Side-chain changes in a minibinder against precorrin-2 dehydrogenase

A phenylalanine on a strand near the target's amino terminus is the landmark of this site, its ring surrounded by hydrophobic side chains of the starting binder. The target is precorrin-2 dehydrogenase from Enterobacteriaceae, possibly just one domain of it, and the binder has 72 residues. All structures and effects on binding described here are computed rather than measured, and may be mistaken.

Target sequence: MDHLPIFCQLRDRDCLIVGGGDVAERKARLLLDAGARLTVNALAFIPQFTAWADAGMLTLVEGPFDESLLDTCWLAIAATDDDALNQRVSEAAEARRIFCNVSMRRKPPALLCRRLLTAHRSW

Starting binder: EDRTYINLIILKNGKVVNLAILKVDKKGRLLEYTPDEDSEEKFTASSKLTQSGKTIFTFKNSDGKVLTRTLP

Predicted starting complex, target first:
Amino acid sequence: MDHLPIFCQLRDRDCLIVGGGDVAERKARLLLDAGARLTVNALAFIPQFTAWADAGMLTLVEGPFDESLLDTCWLAIAATDDDALNQRVSEAAEARRIFCNVSMRRKPPALLCRRLLTAHRSW
Amino acid sequence: EDRTYINLIILKNGKVVNLAILKVDKKGRLLEYTPDEDSEEKFTASSKLTQSGKTIFTFKNSDGKVLTRTLP
């Protein structure tokens, strides 16, 4: 099995997190620190997300997963406890050739395959 | 000194298994490494400067896998 490390730039790039819990929060911190233009889509959000949105640091989209949010994304993260939802997010991202990370506490993640597109754009 | 932020994505069989932030100086040397705590695989990172002036990053996981990549 071959691992492939890729250098890219997420600053001011559109990124999407699907999920509003503790795992999603840690992913959001990482992407905000990277300077990404972050949207978070979930049915409900823990309070930190509201604080970030009130501060203008990210955008919240409350509701079921909205695939149209992927139309401008460079990276999507599926960070929910719902395996079927995570799979839907990963399939939608793959169809658009977007990098997708799936993070779920204490379960093997339903990972998406994504071809290496951001290397062409990052440098 | 100038600092630059670079994002690291590590793929395995087309799947994103790690993502992180690398802070580098203007010569590309690693100053700070911020990994994703919830990554499926955890990697360490280090860098070295070659005689030709290129920076090579080394990433290692707990299973002994070693990855290298030259910073463009």

That phenylalanine is the target's Phe7. The binder's first strand pairs with the strand carrying it, through backbone hydrogen bonds to target Leu4, Ile6 and Cys8, while an acidic binder loop meets a target helix bearing Arg26, Lys27 and Leu30. Every change is in the binder, and each trial is compared with the parent, the best design up to that point.

Trial 1 makes p.Asn61Asp, and predicted binding is essentially unchanged. Neither the amide nor the acid at this fifth-strand position has a lasting contact with the target, so the new charge has no evident partner. Binder Phe43 loses touch with target His3 at no apparent net cost. The starting design remains the parent.

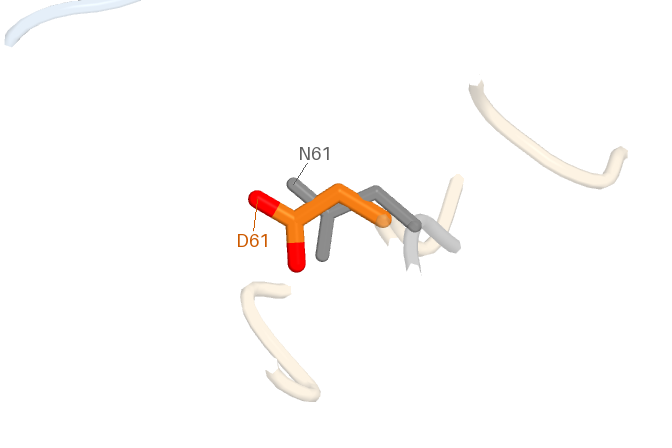
The binder's p.Asn61Asp, with no target residue near enough to draw; close-ups show the old side chain in gray, the new in orange and target residues in blue. Only one of the repeated predictions is pictured each time, with dashes for its possible hydrogen bonds; the description keeps to bonds found in a majority of the models.

Trial 2 combines p.Asn7His, p.Leu22Arg and p.Pro72Ile, for a large predicted loss. The variant cannot be placed reliably on the target. In the parent, Asn7 bonds to the backbone of target Cys8 and Leu10, while Leu22 and Pro72 touch target Phe7. Putting a charged arginine by that ring may be costly, but no change is tested alone, and none is kept.

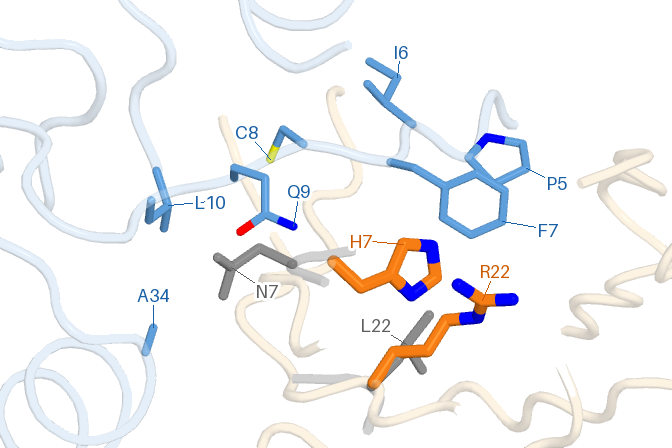
The changes p.Asn7His and p.Leu22Arg, overlaid on the parent's pose, near target Pro5 through Leu10 and Ala34.

Trial 3, with p.Asn7Pro, p.Ile9Leu and p.Arg69Lys, is predicted to bind more tightly. Pro7 gives up the bond to target Leu10 but keeps the backbone pairing with Cys8 and rests against both. Leu9 adds target Ile6 to its hydrophobic neighbors Cys8 and Phe99. Lys69 also reaches Ile6, though it lacks the arginine's hydrogen bond to target Pro5. Elsewhere, binder Asp38 gains a backbone bond to target Met104, and Tyr5 loses its bond to target Gln9. Closer nonpolar packing may outweigh the lost bonds, though the credit cannot be divided. This becomes the parent.

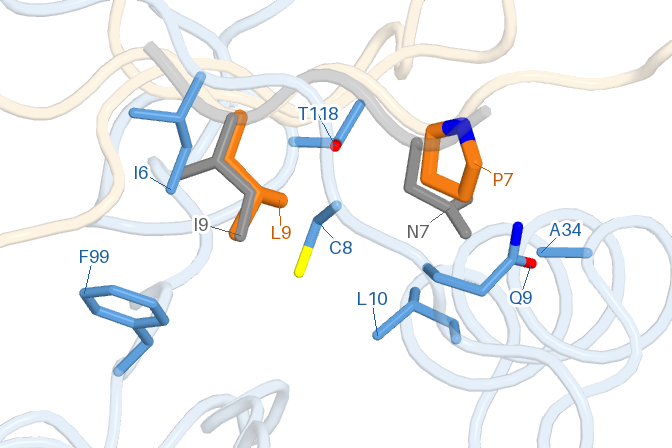
The changes p.Asn7Pro and p.Ile9Leu among target Ile6, Cys8, Gln9, Leu10 and Phe99.

Trial 4 introduces p.Tyr5Ile, which is computed to be favorable. The parent's tyrosine has no persistent contact, and isoleucine only grazes target Asp33 and Ala34, while binder Leu9 picks up target Trp74. Isoleucine's branched side chain suits strands and may steady this end of the first one, but its own contacts explain little. The change is carried forward.

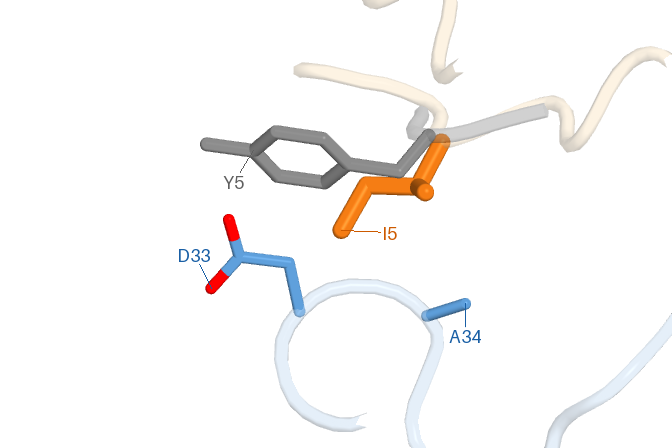
The change p.Tyr5Ile beside target Asp33 and Ala34.

In trial 5, p.Leu19Phe leaves the score about level. On the second strand, leucine touches target Leu30, and the larger ring extends to Leu10 and Leu31 as well. Binder Leu9 meanwhile loses target Trp74. This leucine-rich patch seems to accommodate an aromatic group without rewarding it, and Leu19 stays.

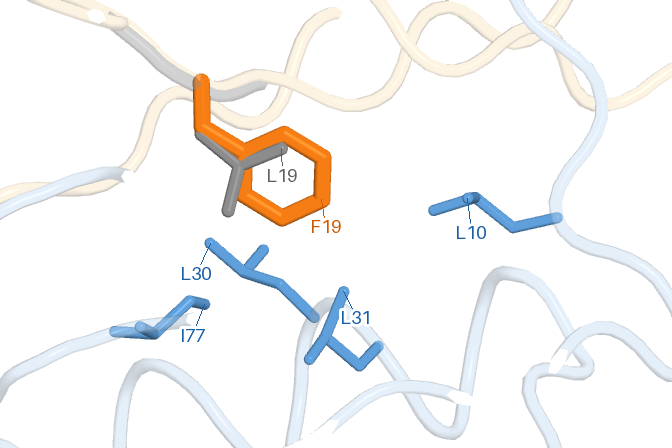
The change p.Leu19Phe with target Leu10, Leu30, Leu31 and Ile77.

Trial 6 tests p.Ile21Leu and brings neither a predicted gain nor a loss. Both isomers lie against target Leu30, with leucine also meeting Asp33, and binder Glu37 forms a salt bridge with target Arg26. Either aliphatic shape appears adequate on this helix face. The parent is unchanged.

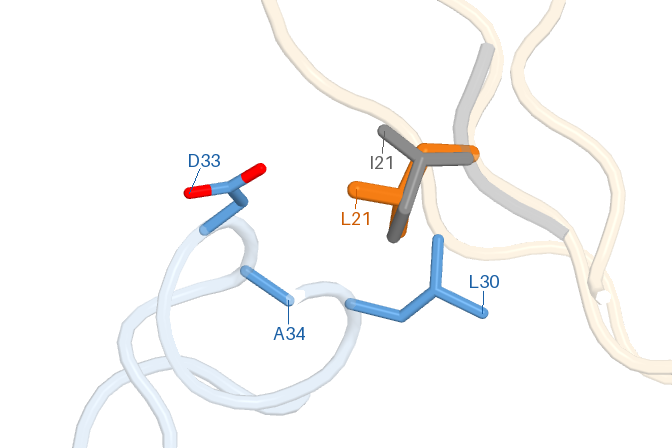
The change p.Ile21Leu next to target Leu30, Asp33 and Ala34.

Trial 7 joins p.Leu19Ile, p.Asp36Tyr and p.Glu41Tyr, and is predicted to bind far more weakly. Ile19 touches target Ile77 instead of Leu30. The tyrosines keep their neighbors but not the acids' polar bonds: position 36 loses its salt bridge to target Lys27, and position 41 its hydrogen bond to target His3. Binder Val16 also loses its backbone pairing with target Cys100. Removing the loop's acids is a plausible cause, though not an isolated one, and the set is dropped.

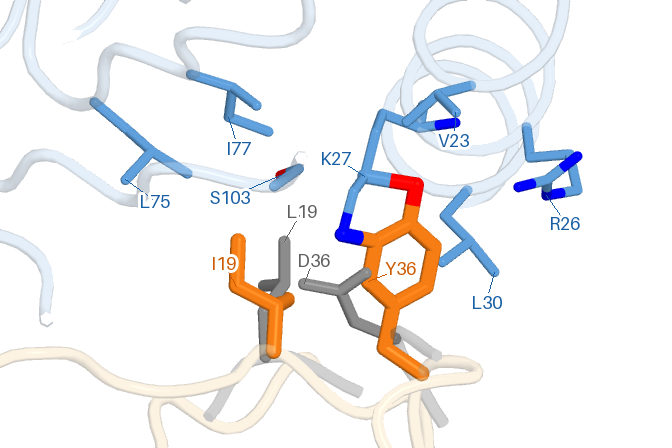
The changes p.Asp36Tyr and p.Leu19Ile with target residues including Arg26, Lys27, Leu30 and Ile77.

Trial 8 makes p.Leu8Phe, and the result is a large predicted loss. Like leucine, the ring contacts target Pro5 and Phe7. Binder Pro72 gains Phe7, but binder Ile10 and Leu67 both come away from Pro5. The likely reading is that this spot on the paired strand is already full, so extra bulk displaces neighbors. Leu8 is retained.

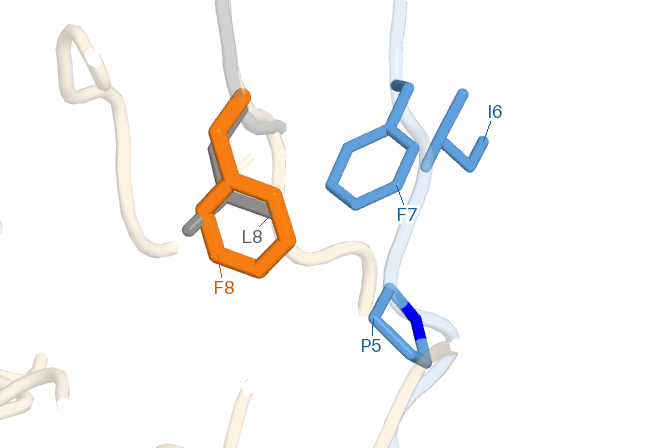
The change p.Leu8Phe against target Pro5, Ile6 and Phe7.

Trial 9, comprising p.Ile6Lys, p.Asn18His and p.Leu67Phe, is far inferior by the score. The binder shifts on the target. Lys6 still meets target Phe7, but brings a charge to a nonpolar cluster. His18 brushes target Asn101, where asparagine had no firm contact, and Phe67 keeps target His3 while losing Pro5. The backbone bond from binder Asp38 to target Met104 also goes. Either charge or bulk could be responsible, and nothing is kept.

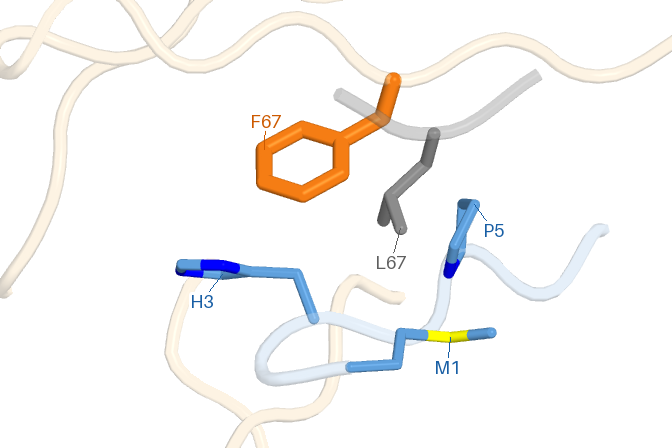
The change p.Leu67Phe near target Met1, His3 and Pro5.

For trial 10, p.Asn18Gln, p.Leu19Arg and p.Glu41Lys together are computed to be strongly unfavorable. No dependable bound arrangement emerges, so only the old contacts offer clues. Asn18 has no regular partner, Leu19 leans on target Leu30, and Glu41 bonds to target His3. A charge in the leucine patch and a charge reversal by the histidine are both suspects. The parent stands.

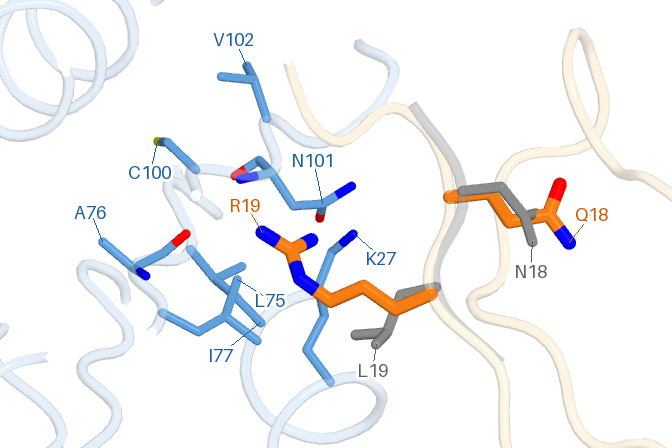
The changes p.Leu19Arg and p.Asn18Gln, overlaid on the parent's pose, with target residues including Lys27, Leu75, Ile77 and Asn101.

Trial 11 applies p.Ile5Lys, p.Asp36Glu and p.Lys65Asn, and is predicted to bind more weakly. Lys5 turns a glancing contact with target Asp33 into a salt bridge and a hydrogen bond, and Glu36 preserves the bridge to target Lys27. Asn65 stays by target His3 but forfeits the lysine's bridge to target Asp2. Contacts with target Trp74 and Met104 also disappear. The new ion pair evidently does not cover the combined cost, and the variant is set aside.

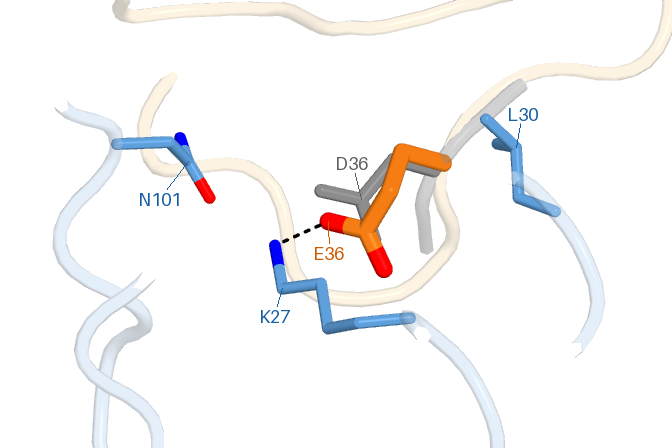
The change p.Asp36Glu with target Lys27, Leu30 and Asn101.

Trial 12 brings together p.Glu37Asn, p.Phe43Leu and p.Phe57His, giving a large predicted loss. Position 37 gives up a faint contact with target Arg26, and Leu43 falls short of target His3, which the phenylalanine reached. His57 still touches target Phe7, but with a more polar ring. Binder Lys65 loses target Asp2 and His3, and Leu67 loses Pro5. Thinner cover over the target's first strand may be the cause. All three are discarded.

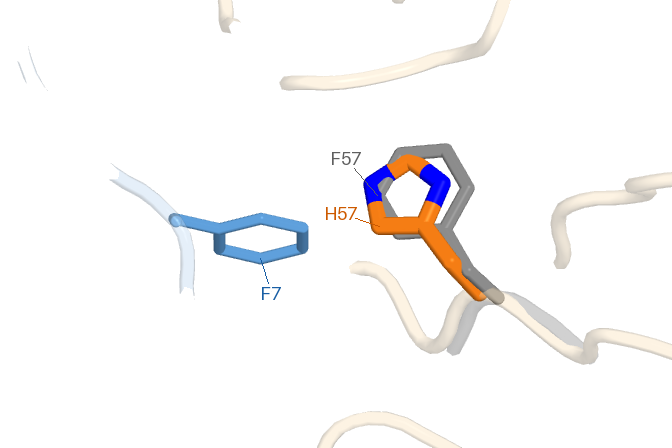
The change p.Phe57His beside target Phe7.

With p.Leu11Tyr, p.Lys12Glu and p.Leu67Glu, trial 13 is predicted to bind much more weakly. Tyr11 keeps the backbone bond to target Leu4 and the contact with Phe99, but loses leucine's side-chain fit against Leu4 and Ile6. Glu12 still meets target His3, and Glu67 both His3 and Pro5, yet they add negative charge near target Asp2. Poorer packing and repulsion could each contribute, and the parent is kept.

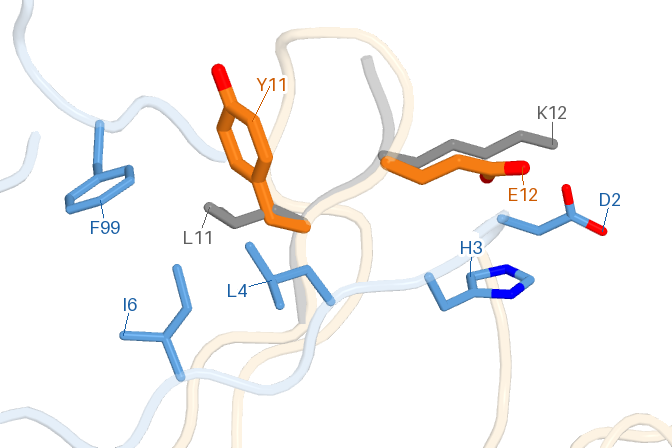
The changes p.Leu11Tyr and p.Lys12Glu with target Asp2, His3, Leu4, Ile6 and Phe99.

Trial 14 combines p.Ile21Leu, p.Lys23Thr and p.Phe43Trp, and is superior by the score. Leu21 keeps target Leu30, position 23 makes no sustained contact before or after, and Trp43 lies against target His3 as the phenylalanine did. Binder Lys65 gains a hydrogen bond to His3, while Glu41 stops packing there and Leu9 leaves target Trp74. Since p.Ile21Leu alone was neutral, the gain probably involves the other changes, perhaps through the broader indole covering the histidine. This is the new parent.

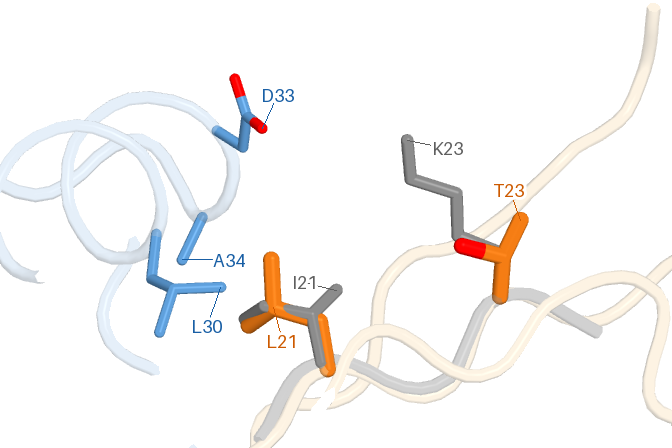
The changes p.Ile21Leu and p.Lys23Thr, with target Leu30, Asp33 and Ala34.

Trial 15 makes p.Ile56Val, with no appreciable effect on predicted binding. Neither residue on the fifth strand engages the target, so one methyl group fewer seems to matter little. A salt bridge appears between binder Glu37 and target Arg26, again without a net benefit. Ile56 stays.

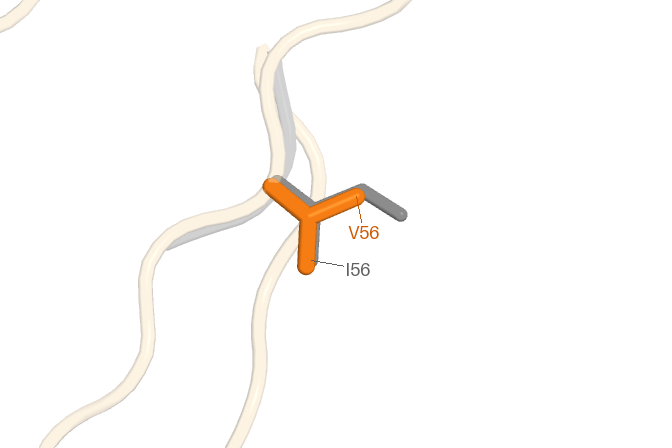
The change p.Ile56Val, with no target residue close enough to show.

In trial 16, p.Val17Tyr is computed to be unfavorable. Valine lightly touches target His3 and Asn101, and tyrosine only the latter. The neighboring binder Val16 loses its backbone bond to target Cys100, and Asp36 no longer rests against target Lys27 and Leu30. The bulky ring may unsettle the second strand, which new contacts with target Asp2 and Arg26 do not offset. Val17 is retained.

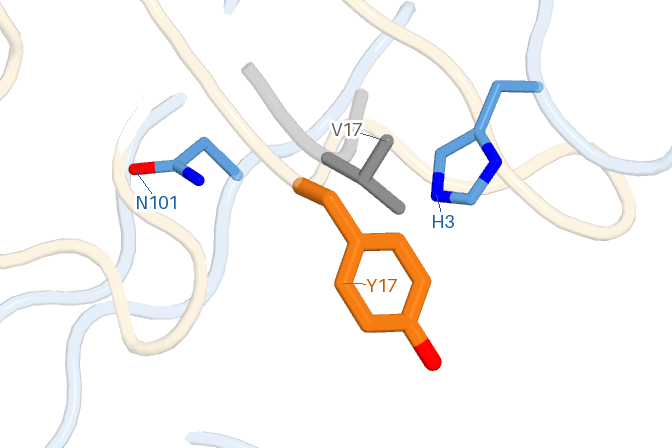
The change p.Val17Tyr near target His3 and Asn101.

Trial 17 tests p.Lys60Thr and scores about the same as the parent. Neither side chain holds a contact with the target, which may be why the charge is dispensable. Adjacent binder Phe59 gains target Phe7 without a discernible benefit, and the change is not adopted.

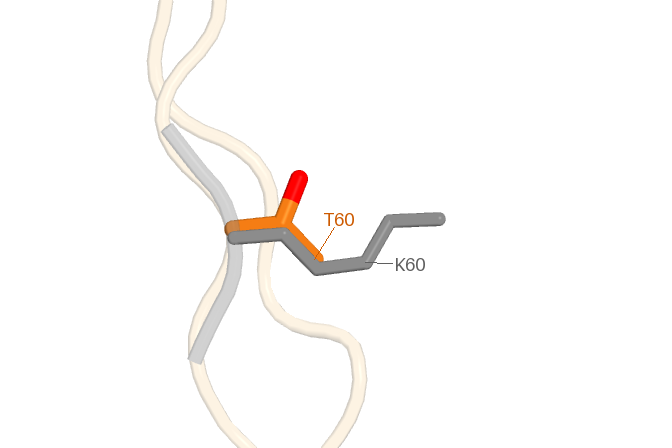
The change p.Lys60Thr, with no target residue within drawing range.

Trial 18, with p.Asp2Asn, p.Glu37Pro and p.Ser52Asp, leaves predicted binding much as it was. Binder positions 2 and 52 are loop sites without stable target contacts in either form. Pro37 trades the glutamate's salt bridge to target Arg106 for contact with Arg26, suggesting that this bridge is not essential. The parent is unchanged.

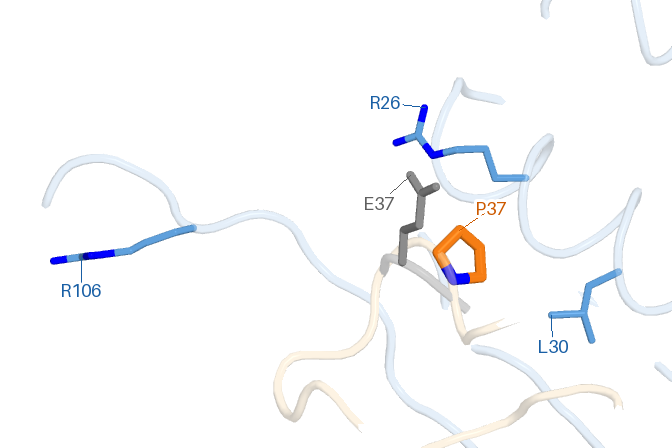
The change p.Glu37Pro with target Arg26, Leu30 and Arg106.

The best design overall comes from trial 14 and carries p.Tyr5Ile, p.Asn7Pro, p.Ile9Leu, p.Ile21Leu, p.Lys23Thr, p.Phe43Trp and p.Arg69Lys. It is predicted to bind far more tightly than the start, and its interface is modelled with confidence.

Final binder: EDRTIIPLLILKNGKVVNLALLTVDKKGRLLEYTPDEDSEEKWTASSKLTQSGKTIFTFKNSDGKVLTKTLP

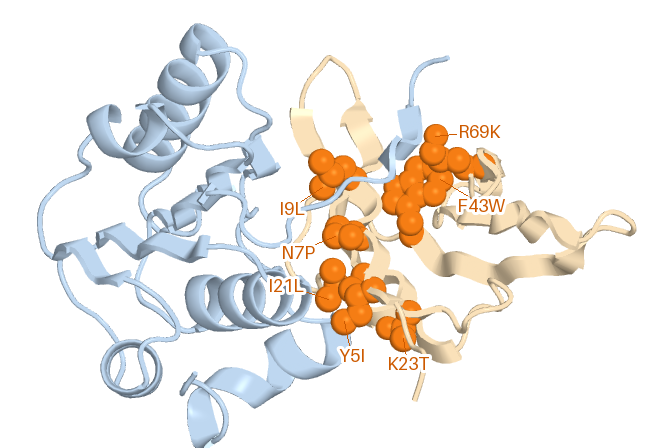
The whole final complex, with the target in pale blue, the binder in pale orange and side chains that differ from the start as orange spheres.

The predictions favor a binder that pairs with the target's first strand through positions 7, 9 and 11, here proline, leucine and leucine, with Val16 bonding to the backbone of target Cys100. They favor nonpolar cover for target Phe7 and Pro5, supplied by binder Ile6, Leu8, Leu22, Phe57, Phe59, Leu67 and Leu71, and isoleucine over tyrosine at position 5. Target Leu30 accepts leucine or isoleucine at binder position 21. Target His3 is met by an aromatic ring at 43 and hydrogen bonds from Glu41 and Lys65, the lysine also pairing with target Asp2. Binder Asp36 and Asp38 complement target Lys27, Arg26 and Arg106.

The clearest things to avoid are phenylalanine at binder position 8 and tyrosine at 17, each unfavorable alone in the predictions. Combined changes also argue, less directly, against charges at the hydrophobic positions 6, 19, 22 and 67, and against removing the acids at 36 and 41. Changes at 56, 60 and 61, which lack lasting target contacts, make little computed difference.